The target was exosome complex component CSL4, from Pancrustacea.

Target sequence: MTNKESDKCLICTPGQRICLSDNQYIGGAGTYTRQGYITSCLAGVVKVTSQHDKRILIEVRSGKEQTVVPSAGDVVTARVTQINPRWARCAILCVKDIVLAEPFRGQLRKEDVRATEKDRVEMYKCFRPNDIILARVLSLGDAHSYVLSTAENELGVVIAYSEEGTPMVPVGWQEMQCPKTYVKELRKVAKVLPETISNENATGV

Starting minibinder sequence: GLREEVKKAIEEFAKEMEENPNLEAFLDEPLGEPVFEILKEVKNKAEEFSEKELKEILKARKKARSRFIFMIFLYYLLQRHNQ

Here is the predicted structure of the unmutated complex.
Amino acid sequence: MTNKESDKCLICTPGQRICLSDNQYIGGAGTYTRQGYITSCLAGVVKVTSQHDKRILIEVRSGKEQTVVPSAGDVVTARVTQINPRWARCAILCVKDIVLAEPFRGQLRKEDVRATEKDRVEMYKCFRPNDIILARVLSLGDAHSYVLSTAENELGVVIAYSEEGTPMVPVGWQEMQCPKTYVKELRKVAKVLPETISNENATGV
Amino acid sequence: GLREEVKKAIEEFAKEMEENPNLEAFLDEPLGEPVFEILKEVKNKAEEFSEKELKEILKARKKARSRFIFMIFLYYLLQRHNQ
Repeated sequence: MTNKESDKCLICTPGQRICLSDNQYIGGAGTYTRQGYITSCLAGVVKVTSQHDKRILIEVRSGKEQTVVPSAGDVVTARVTQINPRWARCAILCVKDIVLAEPFRGQLRKEDVRATEKDRVEMYKCFRPNDIILARVLSLGDAHSYVLSTAENELGVVIAYSEEGTPMVPVGWQEMQCPKTYVKELRKVAKVLPETISNENATGV
Repeated sequence: GLREEVKKAIEEFAKEMEENPNLEAFLDEPLGEPVFEILKEVKNKAEEFSEKELKEILKARKKARSRFIFMIFLYYLLQRHNQ
């Protein structure tokens, strides 16, 4: 059975030379350059992609990497696509540090945004469309939609764009600021390292 | 000292990102800058960071649970420093 992703499966083993490395061919994931050759570091399928600069990217993908899917307990990176008062829809883009070949659907329910005071959560004060968030997968869900949670301090918004279109910087526990206009916006900020972005008065009172 | 420890940590992290080019490419778009240019700037600015900032970088390197998280931290630290 042929591999549909490449249409023509070129299978390689670790240490196998794929092609010469030059200014036209560059090595990507699953490869390294040794003695002038793009060489596989994996047993897997060679993937060939044309870049917008006319160079050709050579990658090797193992079968496991091609089948990575979110599982319960995983921390994922997702883009918020739609918000209403009870939930947010998300496109899951990465599982841990692994970028998915195609996005998966996720849903973040209001009750899963924070561990405490769940009834006081206001979705539009936590997230906006196009935000990049960190979330944990709670379950596989129905209808190909994973159930997500940001009910841990380390989860929440990591990248958000101001109305001017500039990536914002966290300036508090629930605020991010545009570095150009200094306008602040409310977000449930992921405390990736809490000591670096919050002060002792995180709630503002 | 701390400055040399930070430079070494950033160099090691850059090698880890070279070994994870899909994550590197993913981050380039939403950060608006190439990942490796950000890392180069952090390394070059090690002479300018305060002792507090240097300690924050080293602590973040140990505590971040993923390369994605450490990269986001470095981006934020650099943005804050350049203000």

All structures and outcomes described here were computed rather than measured, and they remain unverified predictions.

The first design combined P21->G, N22->E and Y76->K. In the starting binder, which served as the reference, P21 had no steady target contact, N22 rested against target V99, and Y76 lay against target V169 and P170 while hydrogen-bonding to the V158 backbone. Think of this combination as a large downgrade to predicted binding. No reliable bound arrangement emerged, so there were no contacts to show which mutation was responsible.

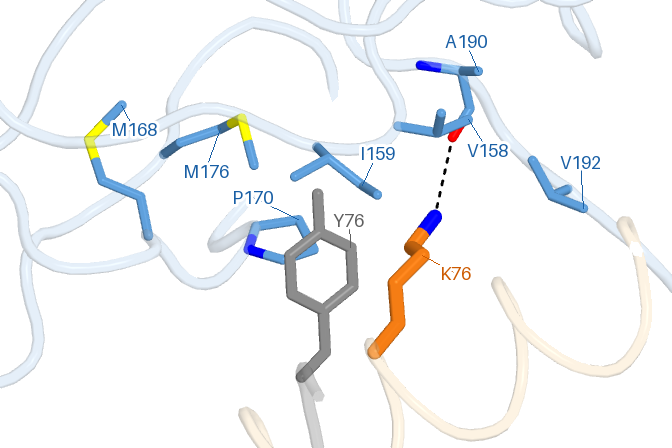
Y76->K near target V158, P170 and A190, with the old side chain in gray, the new one in orange and target residues in blue. Throughout, dashed lines are the polar contacts of just the one model drawn; some don't hold up in repeat predictions, and the text doesn't count them.

The next design made only Y76->R, replacing the tyrosine that met target V158, V169 and P170. On a quick pass, the mutation seemed binding-neutral in the prediction, and it was not kept. The binder shifted, and the arginine hydrogen-bonded to the backbone of target V157 and A190 while still touching P170. Binder I69 and I72 gained packing, but R80 lost its hydrogen bond to target T196, so gains and losses may have cancelled.

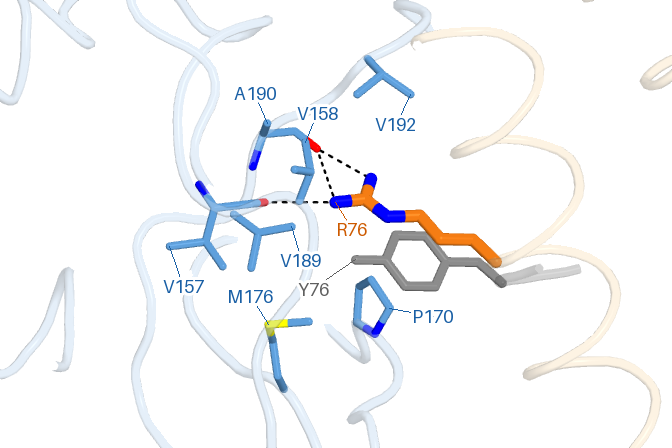
Y76->R beside target V157, P170 and A190.

L23->K and A60->I came next. Binder L23 had leaned on target D97, and A60 had only grazed target L193. Consider this pair, which worsened predicted binding sharply and left the binder without a dependable placement. A lysine near an aspartate might have looked attractive, but the leucine's nonpolar surface may have mattered more, or the bulkier isoleucine may not have fitted.

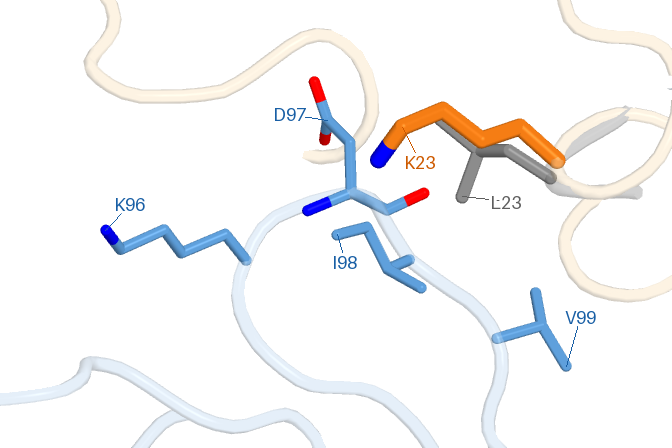
L23->K overlaid on the reference pose, near target K96, D97 and V99.

Another design changed three residues in the binder's fifth helix: R67->Q, F73->R and Y76->A. R67 had held target D97 through packing, a salt bridge and a backbone hydrogen bond, F73 had covered target L193 and T196, and Y76 had met target V158, V169 and P170. Within the binder, these changes greatly decreased computed affinity for the target. The complex could not be modelled with confidence, plausibly because both aromatic rings had been taken from a largely nonpolar surface.

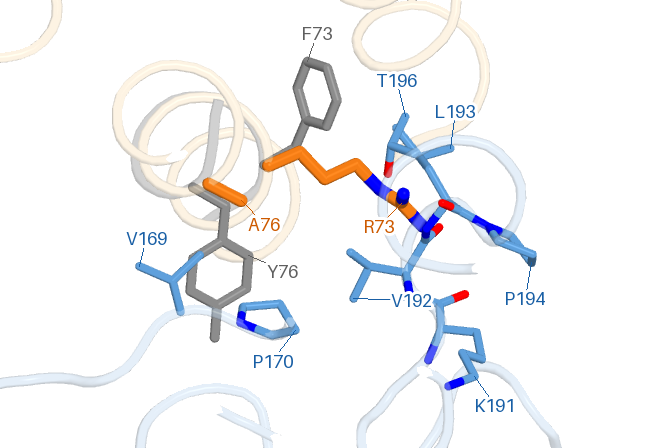
Y76->A and F73->R overlaid on the reference pose, near target V169, P170, L193 and T196.

L23->A and F26->D altered the second helix, where L23 touched target D97 and F26 sat among target T77, L93, C94 and V99. Predicted affinity after these mutations was much reduced, and no convincing pose remained. Burying a carboxylate in a mostly hydrophobic patch is costly, which made F26->D the likelier cause, although it was not tested alone.

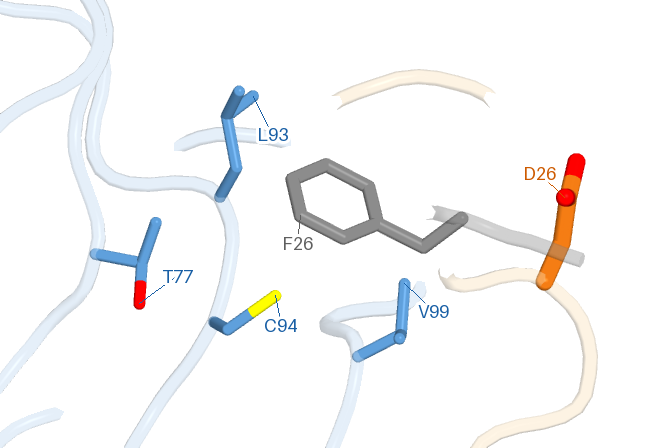
F26->D overlaid on the reference pose, among target T77, L93, C94 and V99.

R67->Y, I72->Y and Y76->L were then made together. R67 had paired with target D97, I72 had pressed on target I159, and Y76 had reached target V158, V169 and P170. This variant, modelled against the target, showed a large loss in affinity. Its placement was too uncertain to explain why, though crowding by the larger residue at binder position 72 was one possibility.

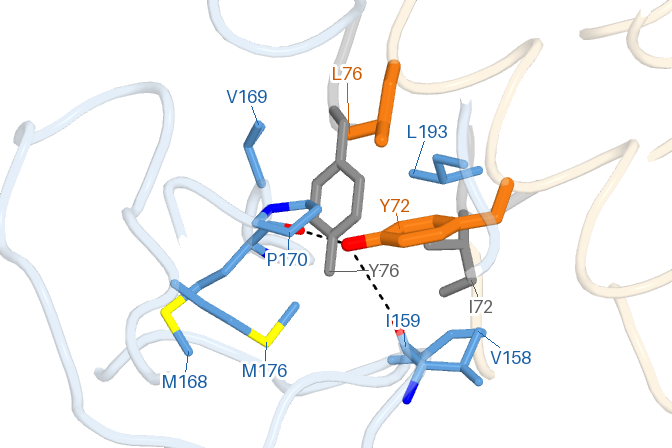
Y76->L and I72->Y near target V158, I159, V169 and P170.

The following design carried L27->I, Y75->F and R80->K. L27 had no lasting target contact, Y75 brushed target P167, and R80 hydrogen-bonded to the backbone of target T196. Think of these mutations as neutral for predicted binding, leaving the reference in place. I27 and F75 behaved like their predecessors, K80 lay against T196 without the hydrogen bond, and binder E56 came near the like-charged target E195. Each replacement probably preserved enough of the original chemistry to matter little.

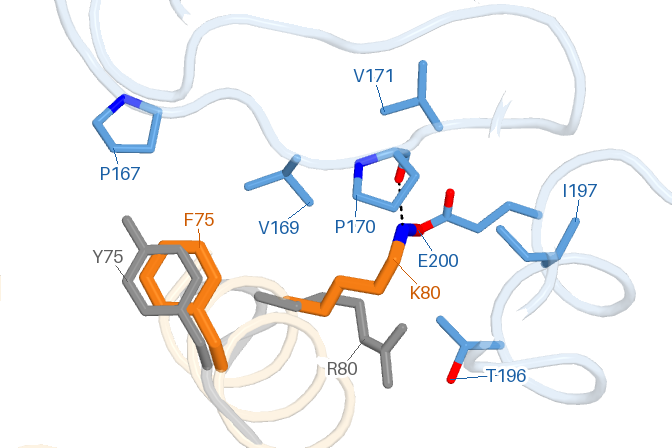
R80->K and Y75->F near target P167, V169 and T196.

R67->A on its own trimmed away the side chain that packed against target D97 and formed a salt bridge with it. At a quick look, predicted binding seemed about the same, and the reference kept its arginine. The alanine retained the backbone hydrogen bond to D97, while binder E29 gained one to target Y161 and Y76 reached target M176. The salt bridge therefore appeared dispensable, or at least easily compensated.

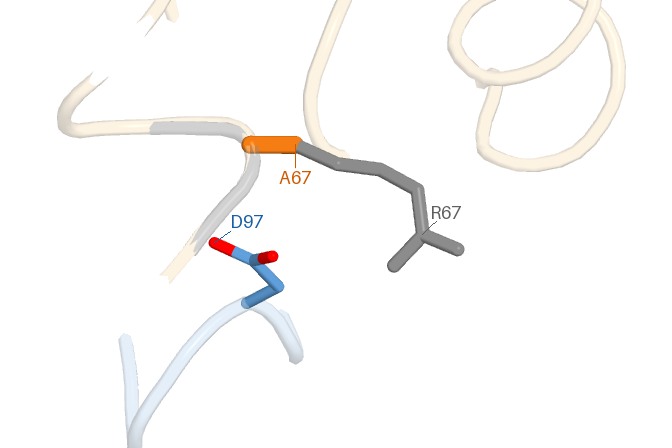
R67->A beside target D97, with the old binder overlaid on the new pose.

Next came N20->S, L31->V and R67->E. N20 had lightly touched target D97, L31 had skimmed target I159 and P167, and R67 had been the charge partner of D97. Consider this set, which made modelled binding far worse and yielded no trustworthy pose. Since alanine had been tolerated at position 67, repulsion between the new glutamate and D97 was a likelier explanation than the missing salt bridge, though the other mutations could have contributed.

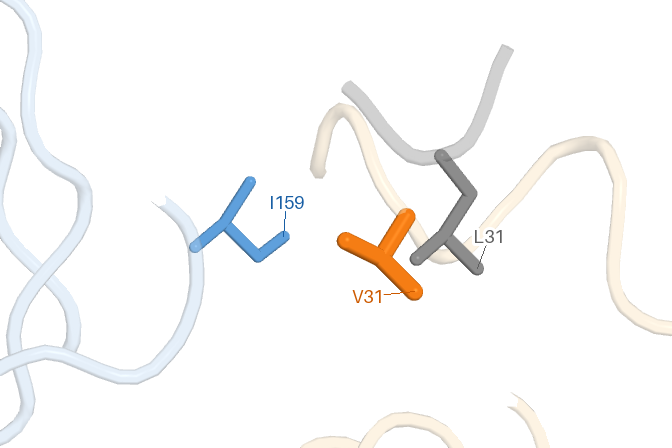
L31->V overlaid on the reference pose, beside target I159.

N22->E and Y76->R were then paired, replacing the asparagine against target V99 and the tyrosine against target V158, V169 and P170. Within the binder, these changes increased predicted affinity, and the design became the reference. E22 still rested on V99, while R76 touched P170 and bonded to the backbone of target V157 and A190, a role suited to arginine's hydrogen-bond donors. Binder E29, I69 and I72 also gained contacts. Because Y76->R alone had been neutral, E22 apparently made the difference in this background, although its own contact did not reveal how.

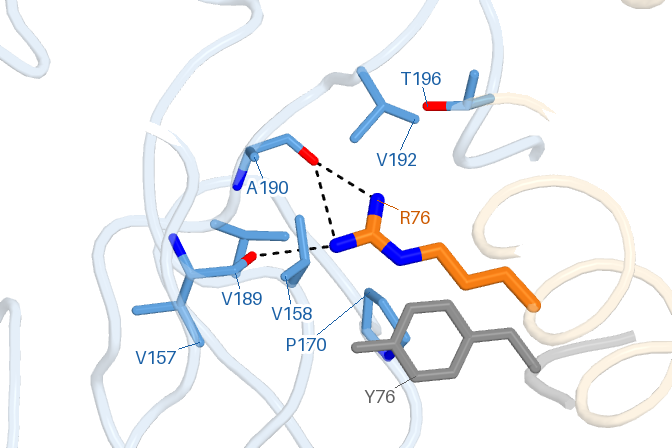
Y76->R among target V157, V158, P170 and A190.

On this reference, A25->S, L31->F and Y75->D were tried. A25 had nestled against target Y32, L31 lay on target I159, and Y75 just reached target P167. Computed affinity after these mutations was greatly reduced. S25 and F31 kept the same partners, D75 had no steady contact, and binder I69 traded target L193 for L134. These modest differences did not explain so large a drop, though added polarity or bulk may have fitted poorly.

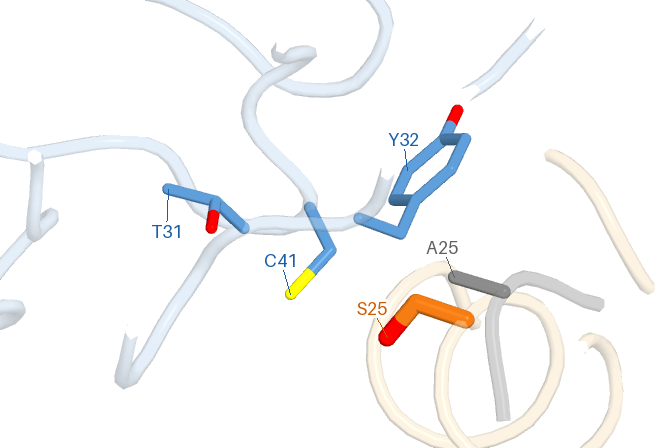
A25->S near target T31, Y32 and C41.

K59->E reversed a charge in the binder's fourth helix, where the lysine had formed a salt bridge with target E195. Assessed against the target, the variant showed a gain in predicted affinity and became the reference. E59 had no steady target contact, but elsewhere binder E18 formed a salt bridge with target R34, and P21 settled against target Y32. The benefit may thus have been indirect, since nothing at position 59 itself accounted for it.

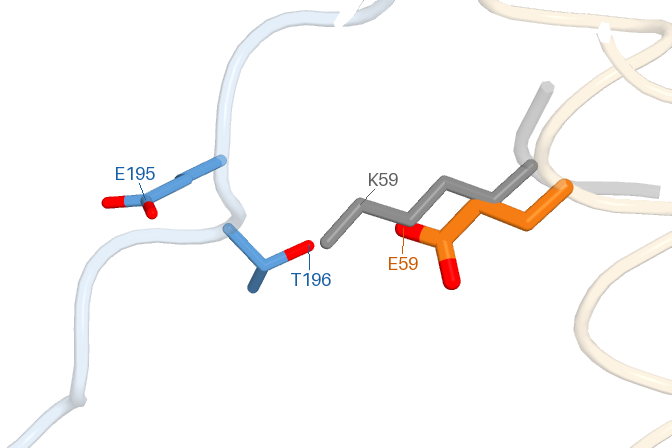
K59->E near target E195 and T196.

The next design combined F26->L, P30->L and F36->M. F26 had contacted target T77, L93, C94 and V99, P30 had touched target I159 with a backbone hydrogen bond to Y161, and F36 had leaned on target R34. Think of the trio as an upgrade to predicted binding, carried forward as the new reference. L26 kept all its partners except T77, and L30 added target I132 to the proline's contacts. Binder L31 gained a backbone hydrogen bond to Y161, while M36, E18 and P21 let go of the region around target Y32 and R34. Fuller hydrophobic coverage near I132 and I159 may have outweighed those losses, but no mutation could be credited separately.

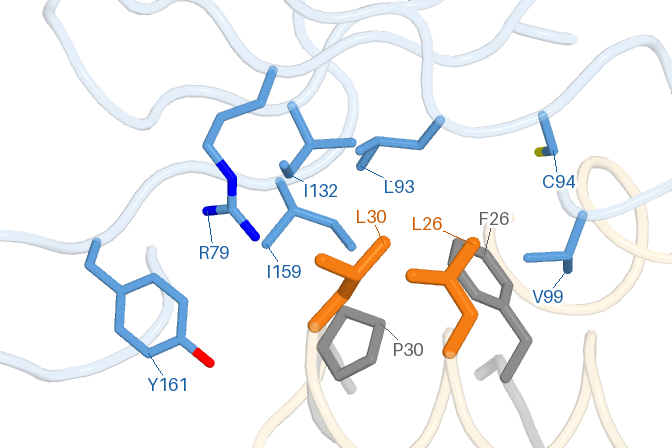
F26->L and P30->L among target L93, C94, V99, I132, I159 and Y161.

Q79->M replaced a fifth-helix glutamine that hydrogen-bonded to the backbone of target P167 and lay against V169. On a quick pass, it seemed neutral for modelled binding and was not adopted. Methionine kept the V169 contact without the hydrogen bond, so its greasier side chain perhaps made up for the lost polar interaction.

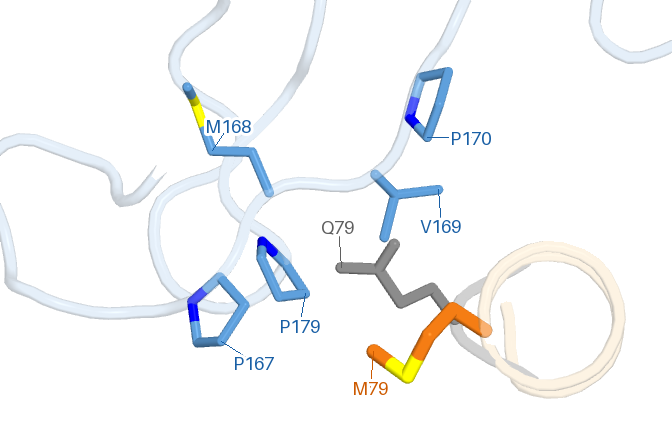
Q79->M near target P167, M168 and V169.

E19->Q removed a charge from the binder's first helix, at a position with no consistent target partner. Consider this mutation, which left predicted binding essentially alone and did not enter the reference. The glutamine found no partner either, which probably explained the indifference.

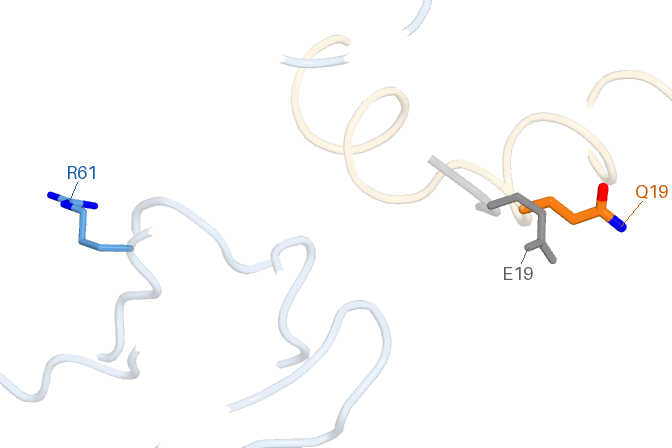
E19->Q shown with target R61.

K52->G and I69->Y followed. K52, in the fourth helix, had only glanced off target E200, whereas I69 sat against target L134 and V192. Within the binder, these changes decreased expected affinity. G52 had no steady contact, Y69 kept the isoleucine's partners, and binder I72 also reached V192, so lost packing was not an evident cause. Glycine may have destabilized its helix, or tyrosine may have suited the aliphatic patch less well.

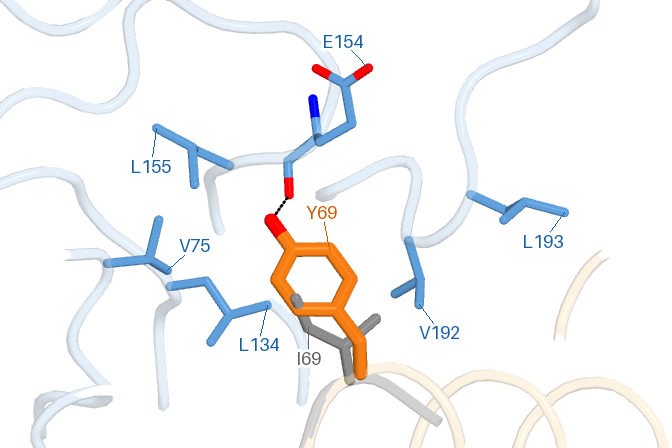
I69->Y near target L134, V192 and L193.

E56->S and K63->N also lay in the fourth helix. E56 had no stable target contact in the reference, and K63 was at the fringe of target L193 and P194. Predicted affinity after these mutations was about unchanged, and the reference stood. Neither new residue engaged the target steadily, suggesting that these positions contributed little.

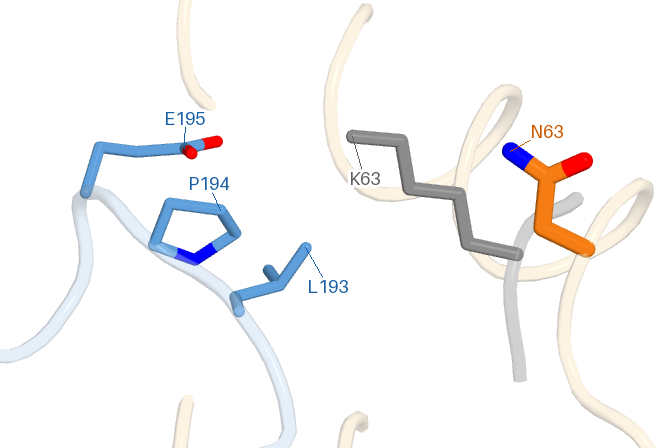
K63->N near target L193, P194 and E195.

N20->H was paired with F68->E. The loop residue N20 had hydrogen-bonded to the backbone of target D97, while F68 had nested among target T77, L134 and V158 and made its own backbone hydrogen bond to D97. This variant, modelled against the target, showed a large loss in affinity. H20 scarcely reached D97, and E68 hydrogen-bonded to T77 but sat near the negative charge of D97. Binder L30 and I72 both lost hold of target I159. Lost hydrophobic packing and charge repulsion at position 68 offered a likely explanation, although N20->H may have shared the blame.

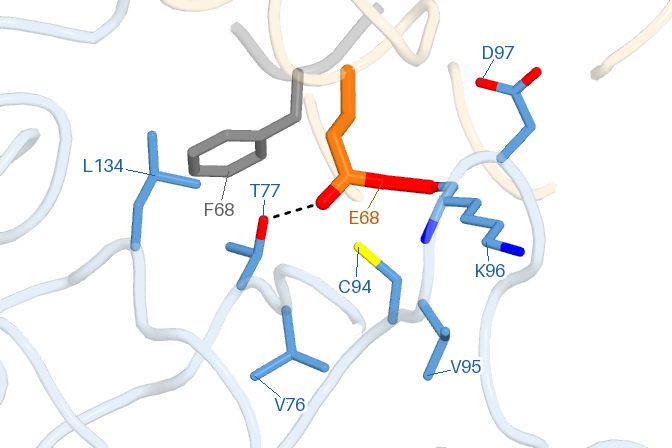
F68->E among target T77, D97 and L134.

The best design overall carried N22->E, F26->L, P30->L, F36->M, K59->E and Y76->R. It was predicted to bind far better than the starting binder, with a confidently modelled interface.

Final sequence: GLREEVKKAIEEFAKEMEENPELEALLDELLGEPVMEILKEVKNKAEEFSEKELKEILEARKKARSRFIFMIFLYRLLQRHNQ

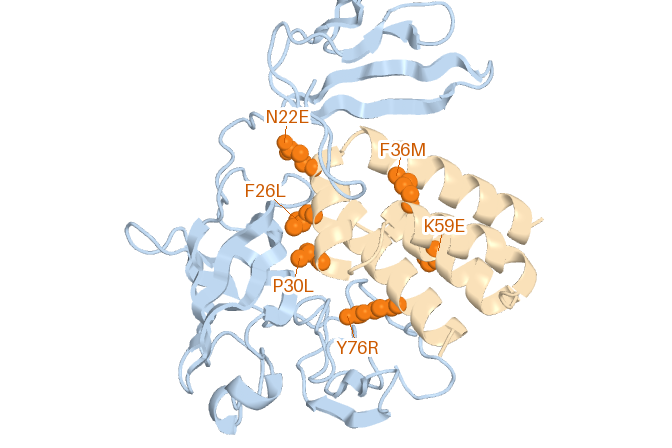
The whole final complex, with the target in pale blue, the binder in pale orange and the side chains that differ from the start as orange spheres.

Taken together, the predictions favored a mostly hydrophobic interface carried by the binder's second and fifth helices. On the second, they favored leucines at position 23 against target D97 and V99, at 26 against L93, C94 and V99, and at 30 and 31 around I159. On the fifth, the favored design kept aromatic F68 against target T77, L134 and V158, aliphatic I69 and I72 across L134, V192, V158 and I159, and F73 on L193.

The favored polar contacts mostly involved backbone atoms. Binder residues 30 to 32 bonded to target Y161, and N20, R67 and F68 to target D97. Arginine at 76 reached the backbone of target V157 and A190, and was part of a predicted gain when paired with glutamate at 22. Salt bridges appeared less important, since binder position 67 tolerated alanine and position 59 did better with an unpaired glutamate. Binder positions 19, 27, 56, 63, 79 and 80 accepted the replacements tried.

The predictions disfavored designs that put charges at the binder's nonpolar contact positions 23, 26, 68 or 73, an acid at 67 or 75, or bulky aromatics at 31, 69 or 72. Each of those mutations came with others, so they are best read as cautions, pointing toward well-fitted nonpolar side chains at the center of the interface and backbone hydrogen bonds around it.